# Minibinder mutants against holo-[acyl-carrier-protein] synthase

Target, holo-[acyl-carrier-protein] synthase from Lactobacillaceae: MIIGIGNDVAELDRFKEHVLQNDGFARKVLTPAELAVYETLEETGQVRFLAGRFSVKESFAKALGTGIGKGVAFQDIQTINNQQGKPITSARIFHGRILTTITHSRTEAYTIVLLED

Starting minibinder, 65 residues: SSEELREALREFIRESPDPRTRRIVRTLLRLLERLRAAGIDGEPDGKEMARFLQRELDRLIAREQ

Predicted structure:
């Protein structure tokens, strides 16, 4: 049974200063496992990764019908690519199927999350 | 890219065991194809396109209940 679908667009420019200044924003948003991946990337990759993962968490919260900060925290939602490069999302607060897509343009990350129980 | 998004939605259809989910996602995919054919497809125009799609998704889900 479908629980919901959420989508989100995050502008890459929004994240550039957080990456350049290394101001703690990435550590607040990314889970430890996501952060480990982030830290292996060059600066441009870090901006795209951070924007993408931020946007997935927003999309997840929309799909659940709540929004971030209303019982859903950034640290509750984790997306790690499998060996084939497919994003695999897990969440502490949802145990059904989570289907995630992440795409980028030159200026934006665009995401969709589908929740199925 | 826009094509990557459409392919991801086709994958959601293939992976979902729920006929309602498949119908909803097919309807969304058809809407996106019509927008592309009308020349308003391409890069999402920021948050406005995302809000439009979210409203349509919410309506489709409600109708399937």

The site lay mostly on the target's β-strands. Binder helix 1 rested against target L99, T101, I112 and L114. The following loop and the start of helix 2 met the target's N-terminal M1 and I2 and its acidic E116. Helix 3 ran along the target strand from I2 to V9, where backbone groups were available for hydrogen bonding.

All structures and effects on binding here were computed by a model, not measured. Each mutant was made from the best design so far, called the reference, and compared with it. Mutations were always in the binder, and the starting design was the first reference.

## 1. D to I at position 18

Our model suggested that D to I at position 18 hindered recognition of the target. D18, in the loop before helix 2, had touched target M1 and hydrogen-bonded to its backbone, while sitting near the like charge of target E116. The mutant could not be placed reliably. Isoleucine cannot form that side-chain bond, a loss that may have outweighed any relief from repulsion.

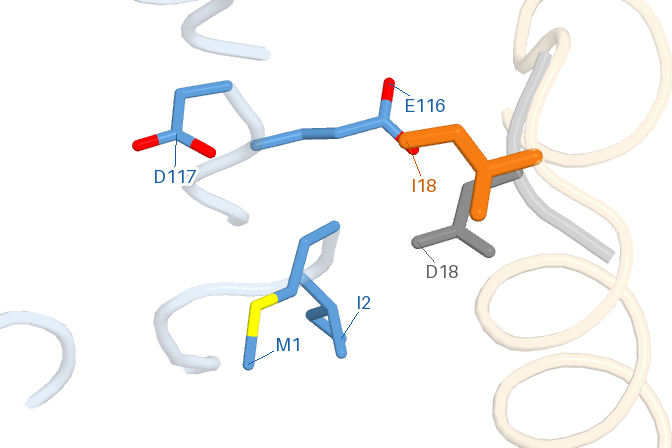
D to I at position 18, with the old side chain in gray, the new one in orange and target M1, I2, E116 and D117 in blue. Here and below, any dashes link polar atoms that lie close in one sampled model; a bond that most other predictions lack is treated as absent in the text.

## 2. L to N at position 53

Carrying L to N at position 53, the binder was predicted to bind about as well as the reference. L53, in helix 3, had only grazed target N7 and Y110, and asparagine made no lasting contact. Nearby, binder K47, M49 and L57 gained packing, while A50 lost its backbone hydrogen bond to target N7. These shifts may have cancelled out, and the mutation was not kept.

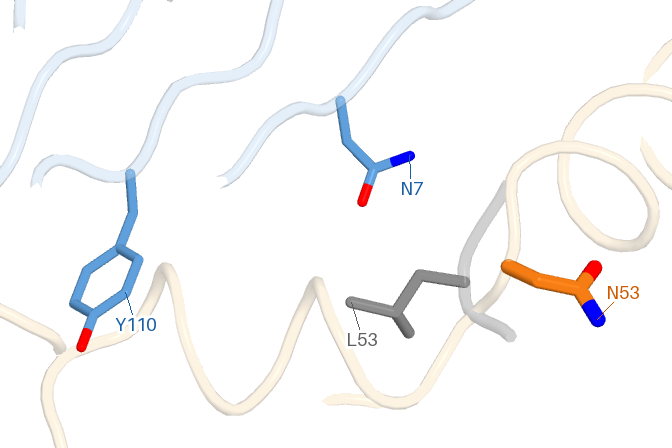
L to N at position 53, beside target N7 and Y110.

## 3. L to K at position 9 and S to Q at position 16

The computed annotation for L to K at position 9 with S to Q at position 16 was affinity-reducing. L9, in helix 1, had lightly touched target I112, and loop residue S16 had hydrogen-bonded to target E116. No dependable complex emerged. Either a charge in a hydrophobic spot or an overlong hydrogen-bond donor could have been responsible.

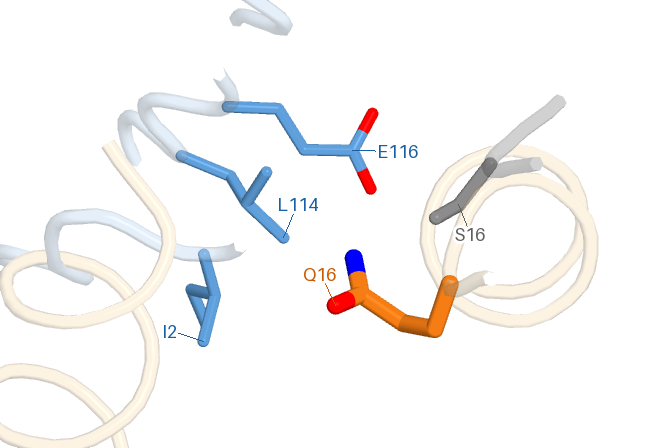
S to Q at position 16, overlaid on the reference pose, with target I2, L114 and E116.

## 4. G to Q at position 46 and Q to E at position 54

G to Q at position 46 with Q to E at position 54 was modelled as a probable impairment. In helix 3, G46 had scarcely reached target V9 and E108. Q54 had packed against target G6 and hydrogen-bonded to the backbone of I5 and N7 and to the N7 side chain. The mutant's placement was uncertain. Glutamate lacks glutamine's donor group, a plausible cause, although the two mutations were not separated.

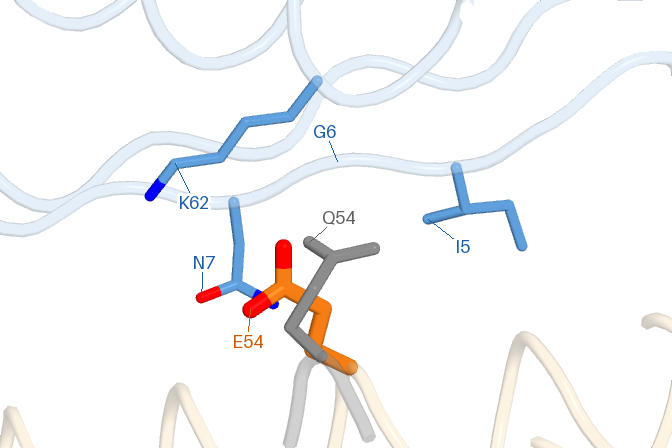
Q to E at position 54, with target I5, G6, N7 and K62.

## 5. L to S at position 5 and Q to I at position 54

The mutant with L to S at position 5 and Q to I at position 54 looked, in the model, like a worse binder than the reference. It had no well-defined position on the target. Serine offered little to replace the packing of L5, in helix 1, against target I112, and isoleucine could not supply the hydrogen bonds of Q54. Either loss might have sufficed.

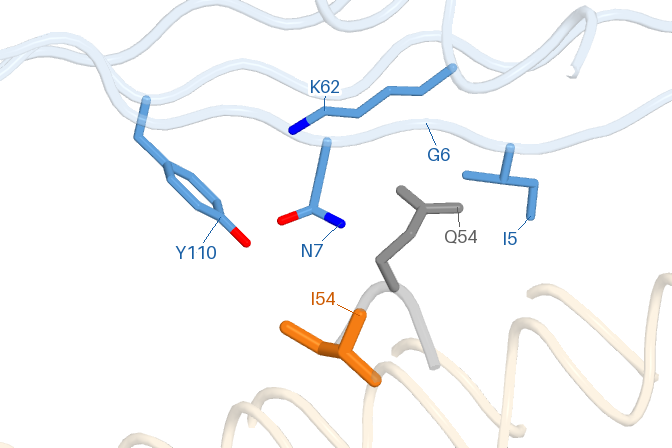
Q to I at position 54, overlaid on the reference pose, with target I5, G6, N7 and K62.

## 6. S to E at position 1 and D to P at position 18

Our model suggested that S to E at position 1 with D to P at position 18 hindered recognition. S1 had formed a backbone hydrogen bond with target T103, and D18 had bonded to the backbone of target M1. The mutant's contacts could not be assigned. Proline removed the aspartate's bonding group and may have strained the loop, though the glutamate could also have contributed.

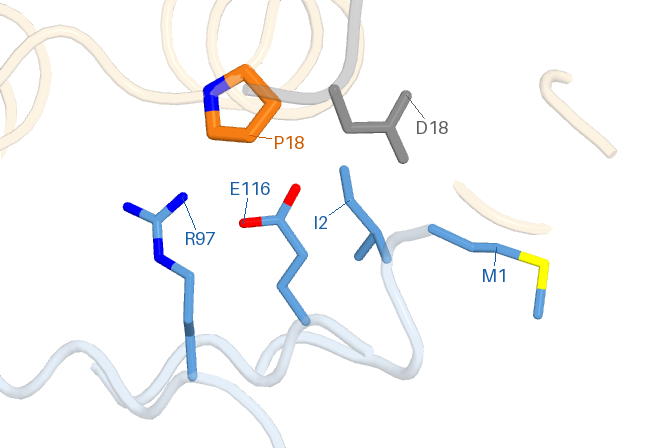
D to P at position 18, near target M1, I2, R97 and E116.

## 7. T to D at position 21 and G to I at position 46

Carrying T to D at position 21 and G to I at position 46, the binder improved on the reference in predicted binding. T21, in helix 2, had packed against target I2, L114 and E116 and hydrogen-bonded to E116. D21 instead lay against target M1 and I2 and bonded to the I2 backbone, despite the nearby negative charge of E116. I46 added hydrophobic packing against target V9.

Elsewhere, binder R20 gained a bond to the target I2 backbone and F12 gained contact with I2, while S16 lost its bond to target E116. A better hold on the N-terminus, the cover over V9, or both may explain the result. Both mutations entered the reference.

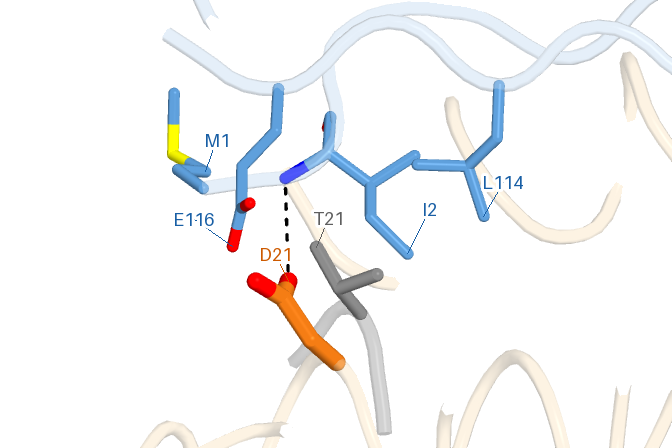
T to D at position 21, with target M1, I2, L114 and E116.

## 8. R to M at position 20 and A to G at position 50

The computed annotation for R to M at position 20 with A to G at position 50 was strongly affinity-reducing. R20, in helix 2, had lain against target M1 and bonded to the I2 backbone, and A50 had made a backbone bond with target N7. No trustworthy arrangement was found. Methionine lacks arginine's donors and glycine may have loosened helix 3, so either could have done the damage.

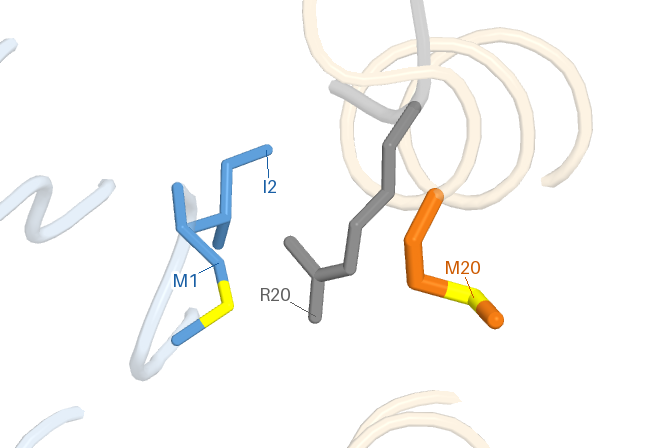
R to M at position 20, beside target M1 and I2.

## 9. S to G at position 1 and R to K at position 20

S to G at position 1 with R to K at position 20 was modelled as a probable large impairment. The mutant could not be located on the target with confidence. In this reference S1 only brushed target T103 and H104, making R20 the likelier, though unproven, cause. Lysine kept the charge but perhaps lacked the reach and geometry to bond to the target I2 backbone.

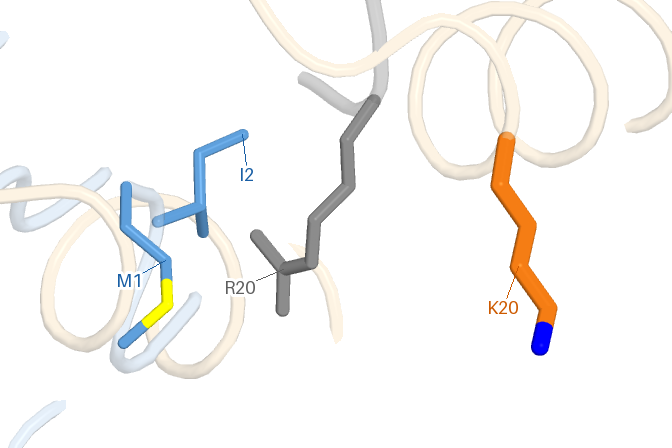
R to K at position 20, overlaid on the reference pose, with target M1 and I2.

## 10. I to W at position 61

The mutant with I to W at position 61 looked like a far worse binder than the reference in the prediction. I61, late in helix 3, had fitted against target I2, G4 and I5. With tryptophan, the binding mode was unresolved. Its bulky rings were probably too large for a spot so close to the strand.

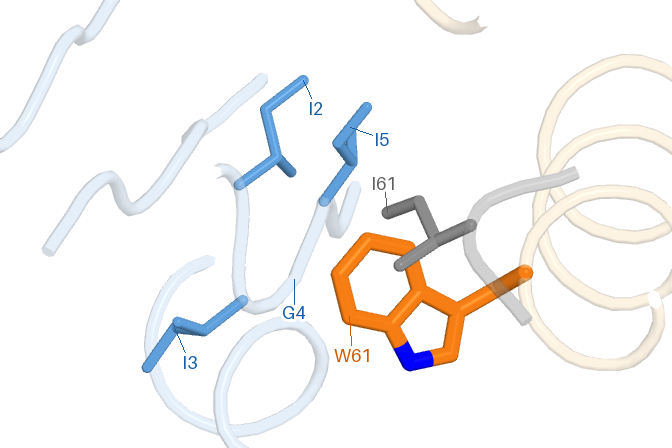
I to W at position 61, with target I2, I3, G4 and I5.

## 11. F to Y at position 12

Our model suggested that F to Y at position 12 enhanced recognition of the target. In helix 1, tyrosine preserved the ring's packing against target I2, L99 and L114, and also reached E116 and hydrogen-bonded to it. The added hydroxyl apparently suited a hydrophobic patch with a carboxylate at its rim. Y12 was carried forward.

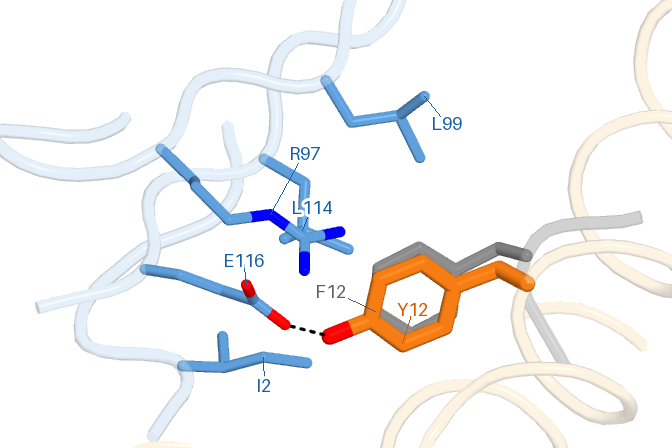
F to Y at position 12, among target I2, L99, L114 and E116.

## 12. Q to R at position 54

Carrying Q to R at position 54, the binder was predicted to be severely impaired relative to the reference. Q54 had hydrogen-bonded to target I5 and N7 while packing against G6 and K62, and the mutant yielded no reliable complex. Arginine is longer and lacks the amide's acceptor oxygen. Its charge may also have been unwelcome beside target K62.

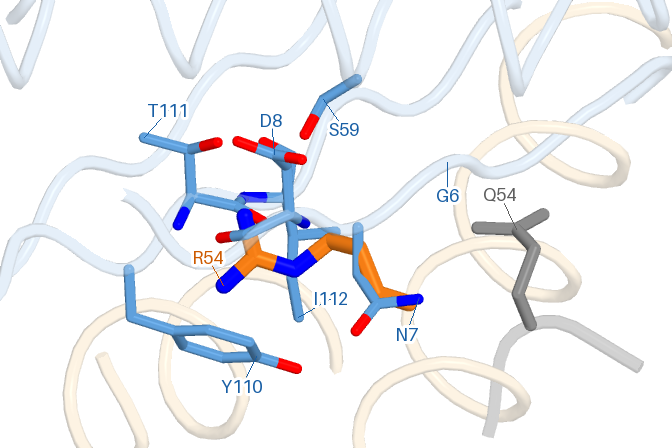
Q to R at position 54, overlaid on the reference pose, with target G6, N7, D8 and Y110.

## 13. L to I at position 57

The computed annotation for L to I at position 57 was roughly affinity-neutral. Both side chains packed from helix 3 against target I5, suggesting that this hydrophobic contact tolerated a change in branching. The reference retained leucine.

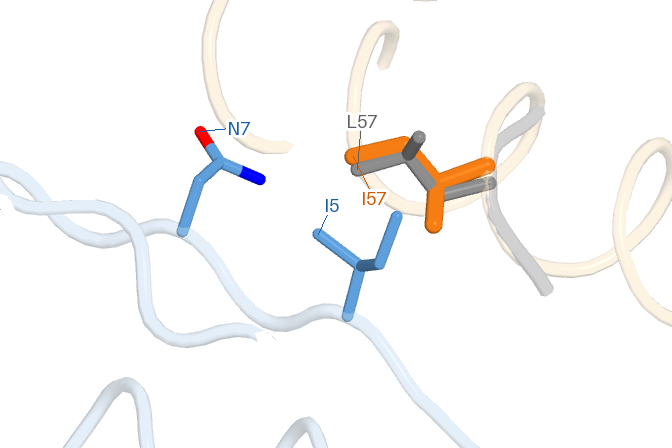
L to I at position 57, beside target I5 and N7.

## 14. D to S at position 21

D to S at position 21 was modelled as a probable impairment. Serine still touched target I2 and bonded to its backbone, but no longer packed against M1. Binder R20 also lost its bond to the I2 backbone. Neither removing the like charge near target E116 nor new packing of binder K47 against target V9 made up the difference. Aspartate may have helped to position the neighbouring arginine, and it stayed.

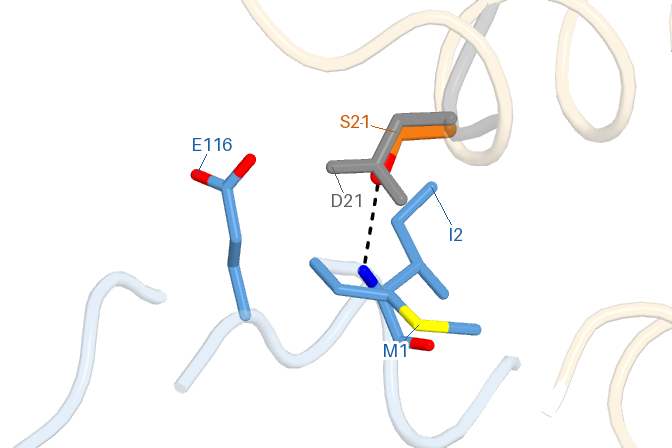
D to S at position 21, with target M1, I2 and E116.

## 15. L to Y at position 28 and Q to N at position 54

The mutant with L to Y at position 28 and Q to N at position 54 looked, in the model, like a far worse binder than the reference. L28, in helix 2, had made only glancing contact with target I5 and I112. The new interface was too uncertain to read. Tyrosine may have crowded it, or asparagine, one methylene shorter than glutamine, may have fallen short of target I5 and N7.

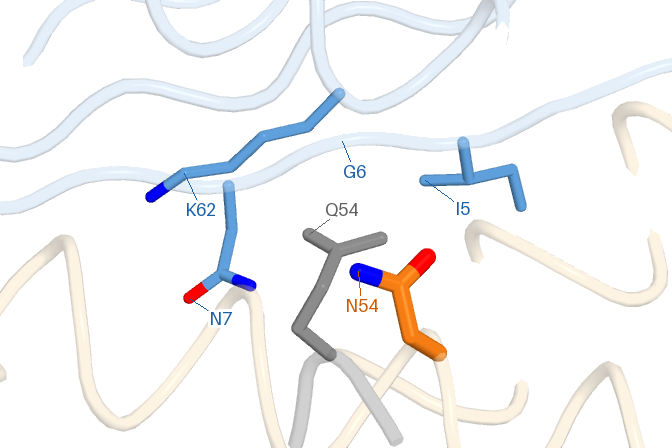
Q to N at position 54, overlaid on the reference pose, with target I5, G6, N7 and K62.

## 16. Q to V at position 54

Our model suggested that Q to V at position 54 greatly hindered recognition. No convincing placement remained. Short, nonpolar valine could not reproduce glutamine's hydrogen bonds to target I5 and N7. As with arginine, this mutation came alone, supporting the inference that the strand needed glutamine's particular length and bonding groups.

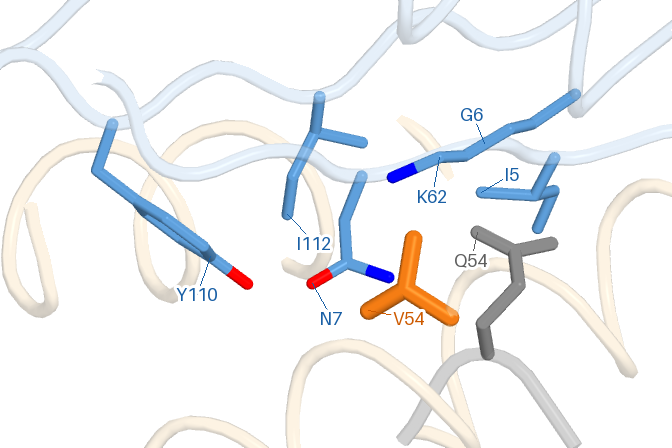
Q to V at position 54, overlaid on the reference pose, with target I5, G6, N7 and K62.

## 17. L to W at position 53

Carrying L to W at position 53, the binder fell far below the reference in predicted binding. L53 by now packed against target N7, whereas the mutant had no settled binding mode. Since the smaller asparagine had been tolerated here in the starting design, excess bulk seemed a likelier cause than the loss of leucine.

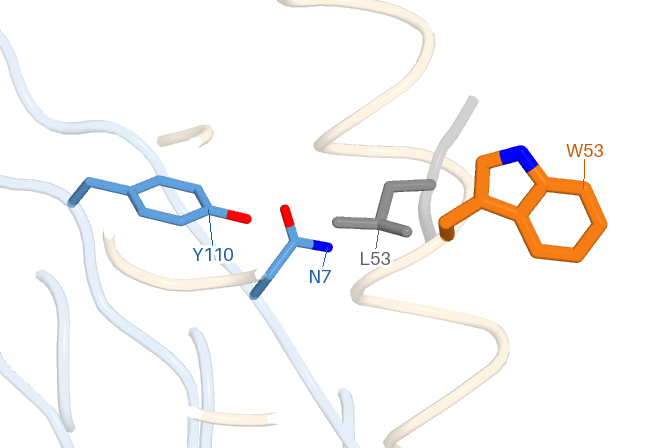
L to W at position 53, overlaid on the reference pose, with target N7 and Y110.

## 18. L to E at position 5 and A to S at position 50

The computed annotation for L to E at position 5 with A to S at position 50 was affinity-enhancing. E5 kept leucine's packing against target T101 and I112 but lost Y110, so its contacts offered no clear reason for a gain. S50 retained the backbone bond with target N7 and added another hydrogen bond to that residue. This was a plausible benefit, but neither mutation was tested alone. Both were carried forward.

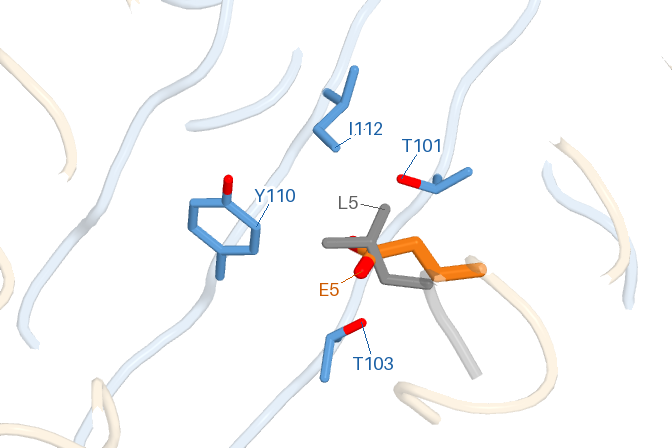
L to E at position 5, with target T101, T103, Y110 and I112.

## 19. L to Q at position 32

L to Q at position 32 was modelled as a probable large impairment. L32, in helix 2, had packed against target I112, and the mutant could not be positioned with any certainty. A polar amide probably suited that hydrophobic contact poorly, and may also have disturbed packing between the binder's helices. Leucine was retained.

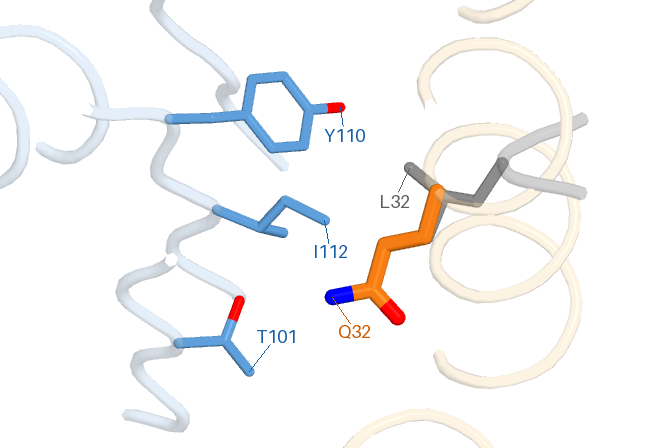
L to Q at position 32, overlaid on the reference pose, with target T101, Y110 and I112.

## The final design and what the target favored

The best design overall was mutant 18: SSEEEREALREYIRESPDPRDRRIVRTLLRLLERLRAAGIDGEPDIKEMSRFLQRELDRLIAREQ

It carried L to E at position 5, F to Y at position 12, T to D at position 21, G to I at position 46 and A to S at position 50. It was predicted to bind far better than the starting design, with a confidently modelled interface.

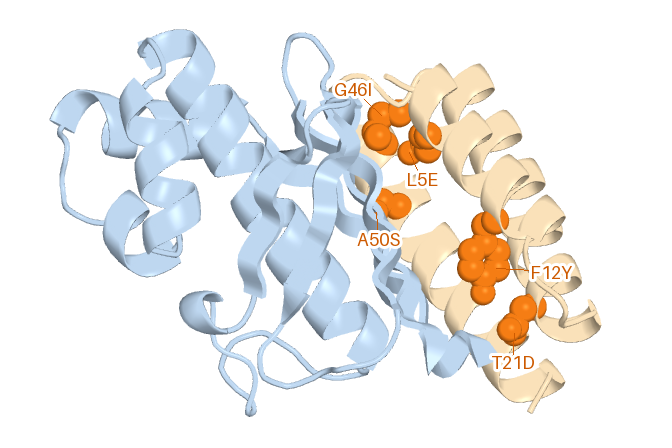
The final complex, with the target in pale blue, the binder in pale orange and the side chains that differ from the start as orange spheres.

The predictions favored a binder that hydrogen-bonded to the target's N-terminal strand in two places. At target I5 and N7, they favored glutamine at position 54, and every mutant that replaced it fared worse. Serine at position 50 added a bond alongside. At target M1 and I2, they favored arginine at position 20 next to aspartate at position 21, although R20 was only ever replaced in double mutants. The clearest single gain was tyrosine at position 12, which covered target I2, L99 and L114 while bonding to E116.

Around these polar contacts, the predictions favored medium-sized aliphatic side chains: L32 against target I112, leucine or isoleucine at position 57 against target I5, and I61 against target G4 and I5. Binder I46 covered target V9, and binder K47 formed a salt bridge with target E11, but their individual contributions were not isolated. The predictions argued against tryptophan at positions 53 and 61, glutamine at position 32, serine at position 21, and giving up the side chains that bonded to the target's backbone.